Engineer: The starting design is a 64-residue minibinder: MPSLEEEKKGLINMARNFQEATKDKDAKKSLENLIKSVEEAETPDDYHQLEEEFLEILKRYGLI

Its target is a putative ribosomal-protein-alanine acetyltransferase from Prochlorococcus: MRLNDIALNGLWSKSQWEYELKSDYRHCLGVSEQESLIAISCGWIVANQLDITAVAVDPRYRRLGLGSKILCALINHAKSKGATNATLEVNEENIDGINFYRSLGFLQVGYRKNYYKDLSSAILFSLYIDQ

Modelled complex:
Amino acid sequence: MRLNDIALNGLWSKSQWEYELKSDYRHCLGVSEQESLIAISCGWIVANQLDITAVAVDPRYRRLGLGSKILCALINHAKSKGATNATLEVNEENIDGINFYRSLGFLQVGYRKNYYKDLSSAILFSLYIDQ
Amino acid sequence: MPSLEEEKKGLINMARNFQEATKDKDAKKSLENLIKSVEEAETPDDYHQLEEEFLEILKRYGLI
């Protein structure tokens, strides 16, 4: 199953893809400017939980609030699908990412030792999605 | 609704901007190989797999 983009005033477009895989559904939202992808957020919606897998902003467009906008859009989409909670993992060495998620109200709920191939660990974050 | 070619162009542009922003030679090489694969993608399924690979490259090298 697939959802199409919604164009918004030429400054950004919403690209939303929903795929039926063997076990999971993947959702991605994108922001475009002048035919360039400048921000993307992706996650899986399973059992009323959004599992955020990536938030990326084009380096040329940083410090414009795009990360929070595209992530909030993904969370709102997941809320409309019944999600009550959002979770993610972030490398413990990614201080900017940690600060970003904390600024949006995410709280640490766990820790996965030696999670990445370089043996760095992950911080698990969770956010309650206000109804 | 964007066409496949519009999606490919958008992803390639973003990948090149990350490629230019990083000083990590392995990251640059991984992004170059990804861009070449996106240029050759012929189906939406190919594109979505490559979009996922792009995001995994960014996470691997700490770019996101």

How does the binder sit?

Analyst: Its first helix lies along target residues Glu35 to Leu37 and Ala56 to Arg60, while its third covers the target's Ile40 and Ala54. All structures and effects here are computed, and no binding is measured. Each step alters the parent, the best design so far.

Engineer: Binder Glu7, in helix 1, grazes target Trp17. What happens to binding in the E7F variant?

Analyst: It likely goes down sharply. No reliable pose emerges, so contacts cannot explain why. An aromatic ring may suit this peripheral position less than a charged group.

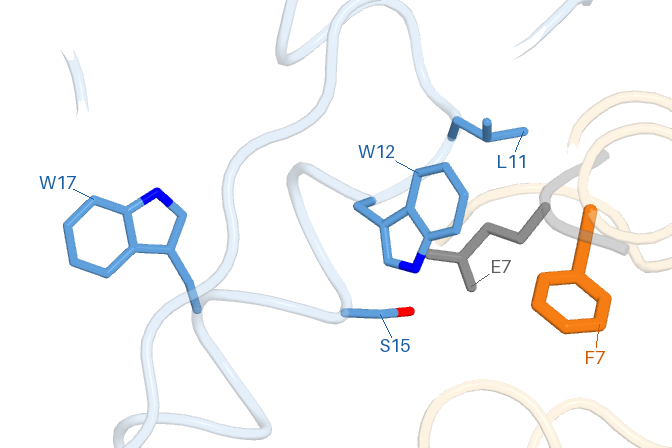
E7F, with the old side chain gray, the new one orange, and target Leu11, Trp12, Ser15 and Trp17 blue. Dashes in these pictures mark polar contacts in a single prediction; a bond that most other predictions lack is treated as absent in the text.

Engineer: Binder Phe18 rests against target Val57, Asp58 and Pro59, and binder Glu52 skims target Arg26. What does F18L with E52Y do to affinity?

Analyst: Lowers it greatly, in the prediction, and the binder's placement becomes uncertain. Leucine may cover that patch less well than a flat ring, but either swap could be responsible.

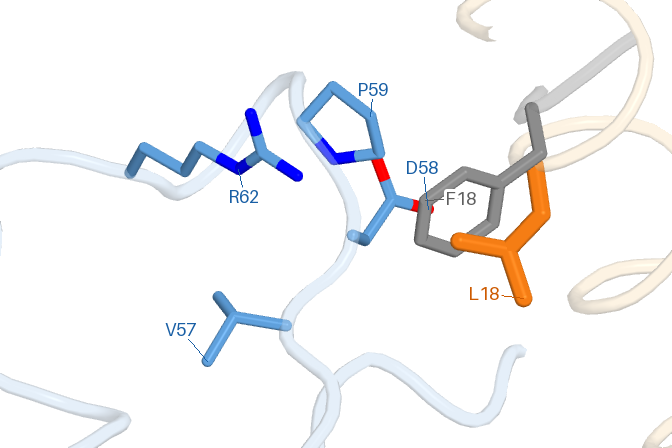
F18L beside target Val57, Asp58, Pro59 and Arg62.

Engineer: In helix 1, Asn13 and Asn17 hydrogen-bond to target Ser36 and Asp58, respectively. Is it true that N13T with N17T would leave binding unaffected?

Analyst: No, predicted binding drops steeply, with no dependable pose. Threonine branches near the backbone, which could strain the helix or misplace those bonds.

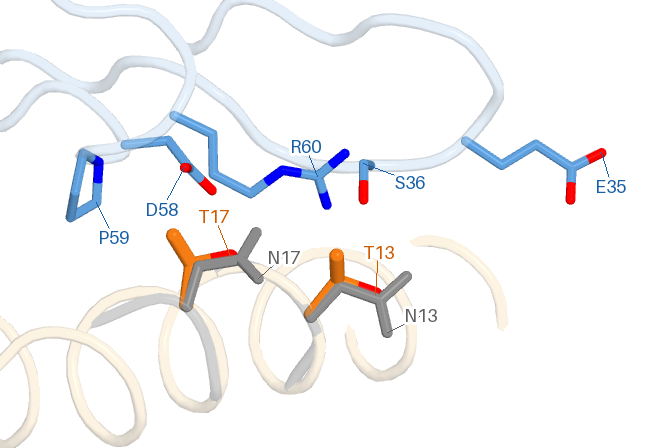
N13T and N17T overlaid on the parent's pose, near target Ser36, Asp58 and Arg60.

Engineer: Binder Asn17 and Phe18 together cover target Val57 to Arg60. Can you tell me whether N17L with F18Q improves or worsens binding?

Analyst: It is predicted to worsen it severely, leaving the complex unresolved. Exchanging the polar and nonpolar roles of these neighbours plausibly sacrifices both hydrogen bonding and ring packing.

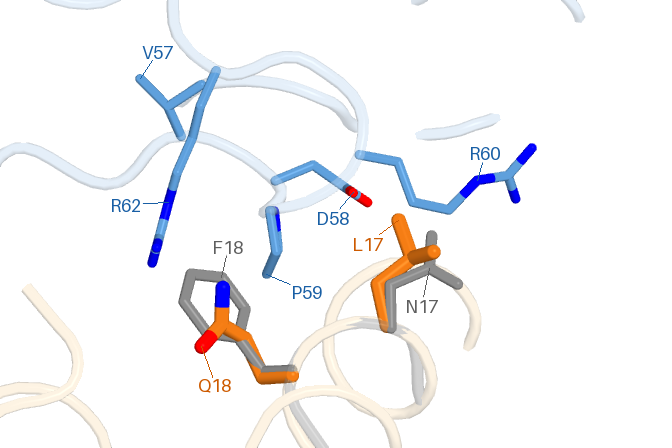
N17L and F18Q overlaid on the parent's pose, near target Val57 to Arg60.

Engineer: Lys59, in helix 3, hydrogen-bonds to the backbone of target Thr53. I'm deciding whether to order K59R. Does it bind better or worse than the parent?

Analyst: Worse, as modelled. Arginine keeps that bond, so the contacts leave the loss unexplained.

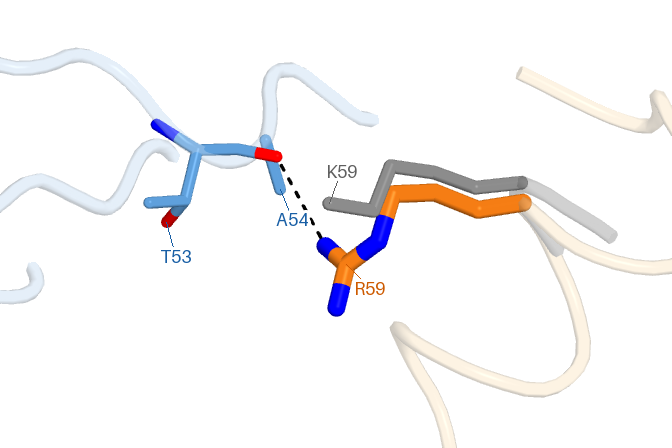
K59R beside target Thr53 and Ala54.

Engineer: Binder Phe18 meets the target's Pro59 patch, and Leu55, in helix 3, sits on target Ile40 and Ala54. Report the expected outcome of F18A with L55Y.

Analyst: Binding is likely much impaired, and no pose is trustworthy. Alanine may leave a gap at one patch while tyrosine crowds the other.

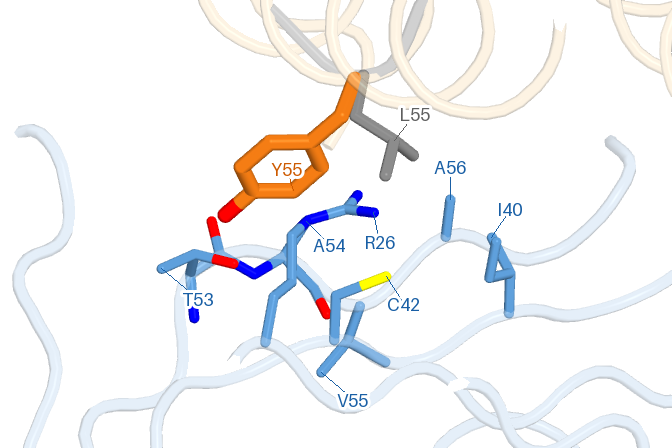
L55Y overlaid on the parent's pose, near target Ile40, Cys42 and Ala54.

Engineer: F18Q with E52G replaces the binder's ring at target Pro59 and its light touch on target Arg26. What happens to binding?

Analyst: It likely falls a long way, again without a settled pose. Every variant lacking Phe18 so far fares badly, suggesting that the ring matters, though glycine could also loosen helix 3.

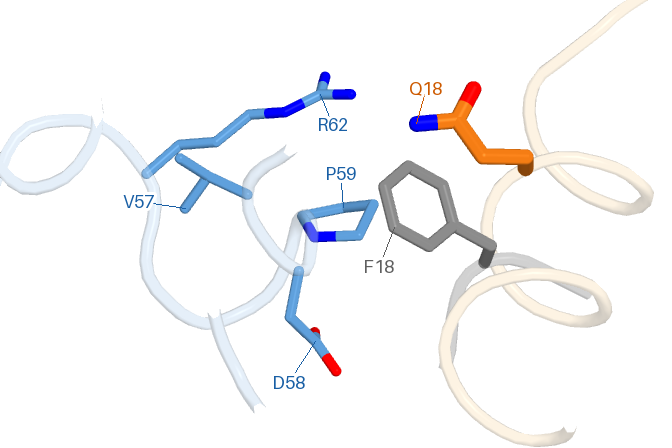
F18Q beside target Val57, Asp58, Pro59 and Arg62.

Engineer: Binder Asn17 bonds to target Asp58 and leans on target Arg60. Pro44, in helix 3, has no lasting target contact. What does N17S with P44Y do to affinity?

Analyst: Raises it, in the prediction, so both swaps enter the parent. Ser17 hydrogen-bonds to both of those target residues, while Tyr44 makes no consistent contact. A small hydroxyl may fit the charged pair better, although this step cannot apportion the credit.

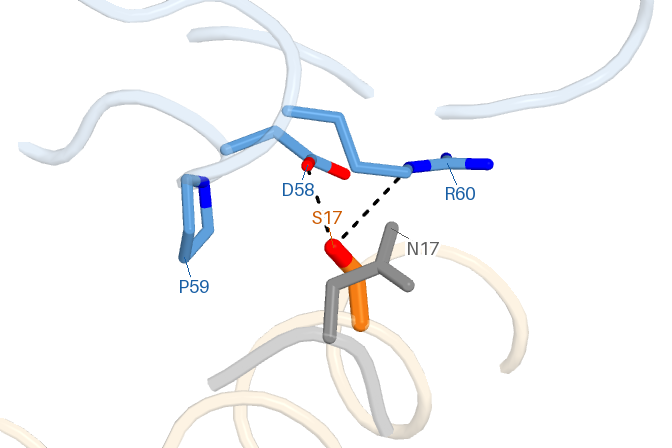
N17S beside target Asp58, Pro59 and Arg60.

Engineer: Met14, in helix 1, nestles among target Leu37, Ala56, Val57 and Asp58. Is it true that M14F would leave binding unaffected?

Analyst: No, binding is expected to drop. The ring keeps those contacts and adds target Ile38, Ala39 and Ile40. Touching more need not mean fitting better, and a rigid ring may settle here less comfortably than flexible methionine.

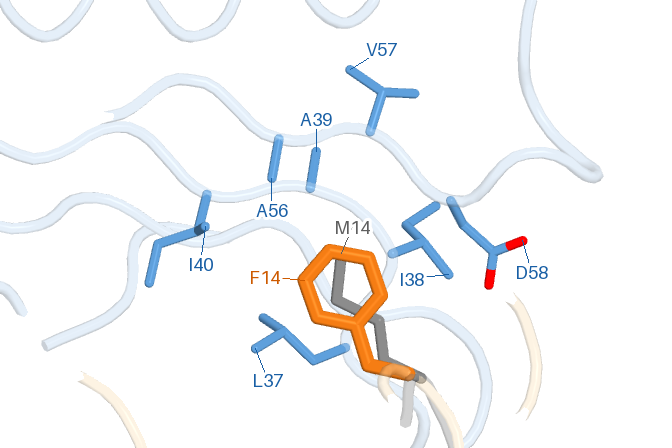
M14F among target Leu37 to Ile40 and Ala56 to Asp58.

Engineer: Leu34, in helix 2, has no stable contact with the target. Can you tell me whether L34A improves or worsens binding?

Analyst: It improves predicted binding and is carried forward. Ala34 also stays off the target, but binder Asn13 regains a hydrogen bond to target Ser36, and binder Met14 reaches target Ile40. The smaller side chain may let the helices settle differently.

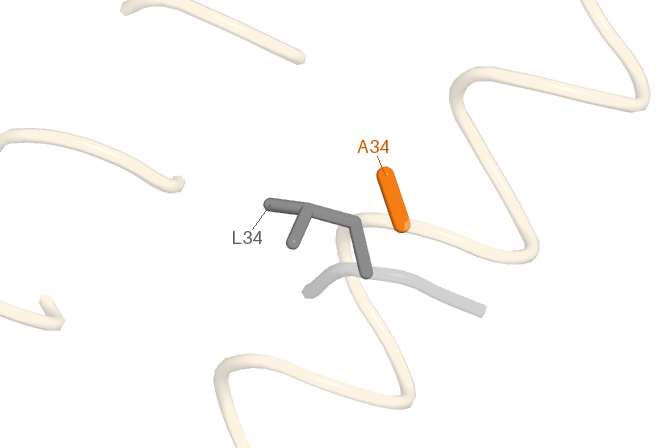
L34A, with no target residue close enough to draw.

Engineer: In this parent, binder Glu7 brushes target Gly10 and Leu11, and His48, in helix 3, just reaches target Arg26. If I order E7K with H48N, should I expect better or worse binding?

Analyst: Better, as computed, and both swaps join the parent. Lys7 forms a salt bridge with target Glu20, despite the like charge of nearby target Lys22. That target lysine hydrogen-bonds to binder Asn48 and pairs with binder Glu51. Elsewhere, binder Pro2 and Arg60 gain packing against target Glu18 and Lys117, while binder Met14 and Ser17 lose theirs against target Ile40 and Arg60, respectively. The new polar network probably outweighs the losses, but neither swap is isolated.

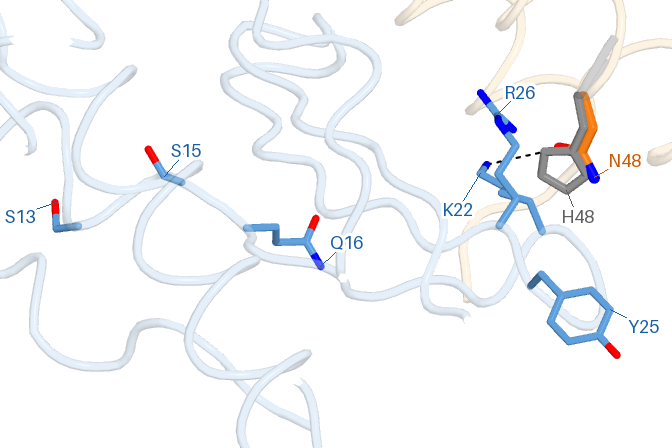
H48N near target Lys22, Tyr25 and Arg26.

Engineer: Binder Glu51 now forms salt bridges with target Lys22 and Arg26, and shares target Ile40 with binder Leu55. Report the expected outcome of E51D with L55E.

Analyst: Binding is likely far weaker than the parent's, with no credible pose. Aspartate may be too short for the bridges, and glutamate would put charge against a nonpolar patch.

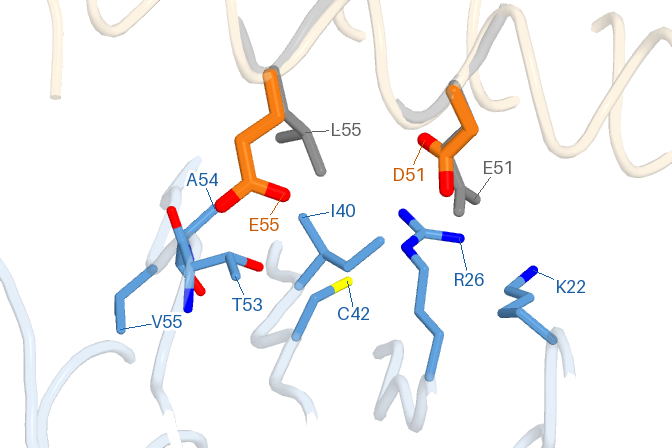
E51D and L55E overlaid on the parent's pose, near target Lys22, Arg26, Ile40 and Ala54.

Engineer: Binder Met14 touches target Leu37 and Ala56 to Asp58, and binder Glu51 holds those two salt bridges. What happens to binding with M14K and E51L?

Analyst: It likely plunges, and the binder cannot be placed reliably. Burying lysine's charge, removing the bridges, or both could account for that.

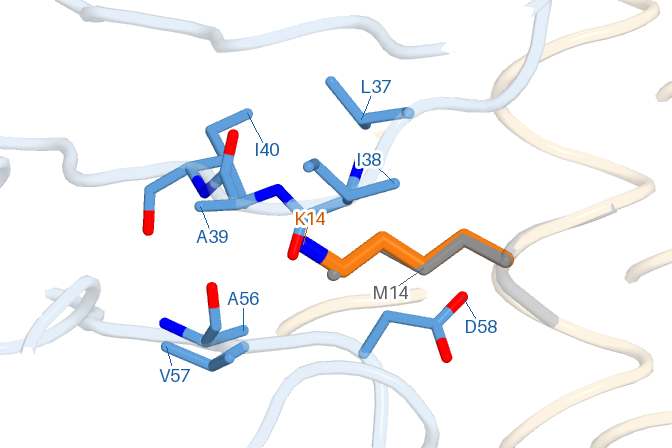
M14K overlaid on the parent's pose, among target Leu37, Ile40, Ala56 and Val57.

Engineer: Gly10, in the binder's first helix, shares a backbone hydrogen bond with target Leu37. What does G10M do to affinity?

Analyst: Lowers it, as modelled. Methionine keeps the bond and lies against target Glu35, Ser36 and Leu37. However, binder Asn48 loses its bond to target Lys22, and binder Pro2 leaves target Glu18. The added bulk may shift the binder at the expense of distant contacts.

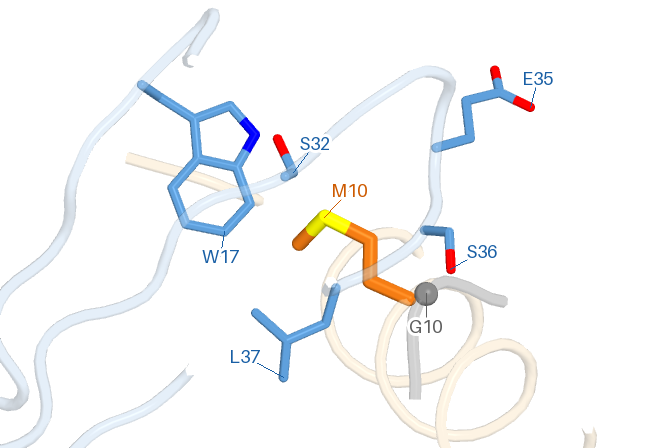
G10M beside target Glu35, Ser36 and Leu37.

Engineer: Binder Lys9 forms a salt bridge with target Glu35, and binder Ser17 bonds to target Asp58 and Arg60. Is it true that K9N with S17Q would leave binding unaffected?

Analyst: No, a large drop is predicted. Asn9 scarcely reaches target Glu35, and Gln17 keeps the hydrogen bond to target Arg60 but only rests against Asp58. Either lost polar link could explain the decline.

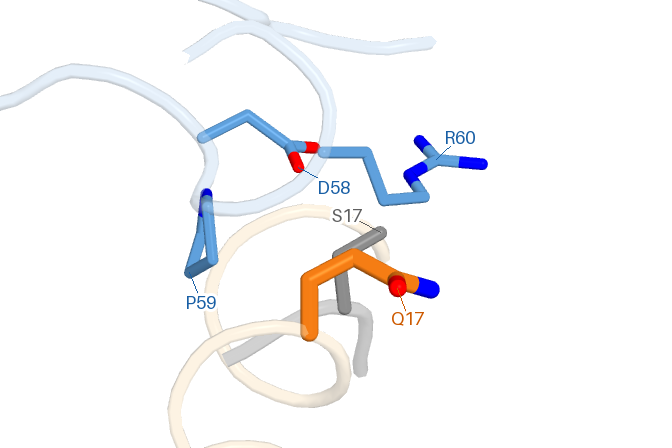
S17Q beside target Asp58, Pro59 and Arg60.

Engineer: Pro2, in the binder's opening loop, touches target Glu18, and binder Met14 contacts target Leu37 and Ala56 to Asp58. Can you tell me whether P2K with M14L improves or worsens binding?

Analyst: Neither; the prediction looks neutral, so the parent stands. Lys2 hydrogen-bonds to target Ser32, and Leu14 retains only target Leu37 and Asp58. Binder Phe18 and Ile64 pick up target Ala56 and Val55, respectively, perhaps making up for leucine's shorter reach.

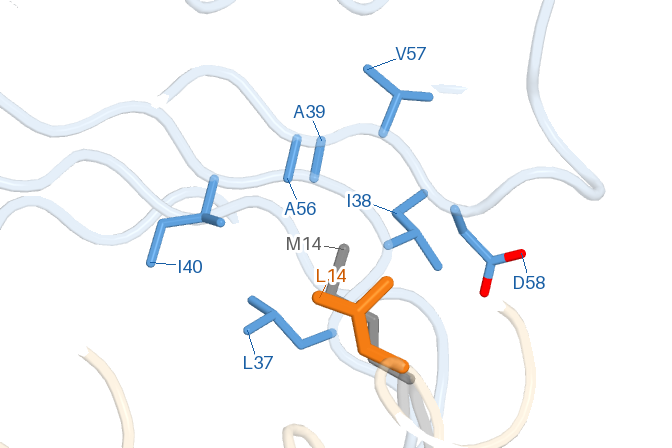
M14L among target Leu37, Ala56, Val57 and Asp58.

Engineer: Which design is best overall?

Analyst: The one carrying E7K, N17S, L34A, P44Y and H48N. It is predicted to bind far better than the start, with a confidently modelled interface: MPSLEEKKKGLINMARSFQEATKDKDAKKSLENAIKSVEEAETYDDYNQLEEEFLEILKRYGLI

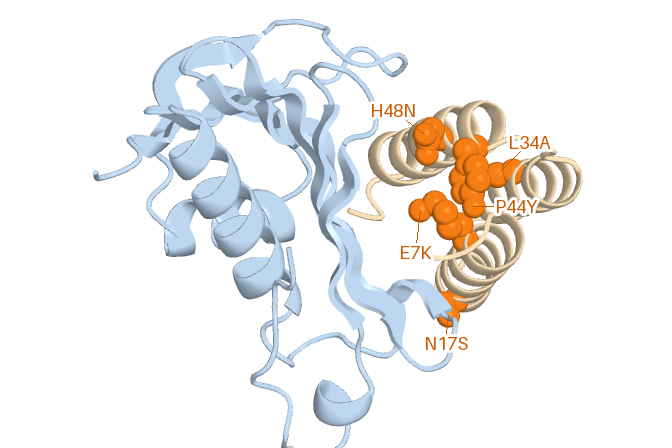
The final complex, with the target pale blue, the binder pale orange, and side chains that differ from the start as orange spheres.

Engineer: What does this target want from a binder?

Analyst: The predictions favor a nonpolar centre of closely matched size. That means binder methionine, or possibly leucine, at 14 against target Leu37, phenylalanine at 18 against target Val57 and Pro59, and leucine at 55 against target Ile40 and Ala54.

Around it, they favor complementary polar groups. Binder Lys7 and Lys9 meet target Glu20 and Glu35, and binder Ser17 spans target Asp58 and Arg60. Binder Asn48 and Glu51 engage target Lys22, with Glu51 also reaching target Arg26. Binder Gly10, Asn13 and Lys59 bond to the target's backbone, and alanine at binder position 34 seems to help indirectly.

They disfavor phenylalanine at binder positions 7 and 14, methionine's bulk at 10, and arginine at 59. With less certainty, because these swaps come in pairs, they also argue against charge at 14 or 55, losing the ring at 18, and shortening or neutralizing the salt-bridging side chains at 9 and 51.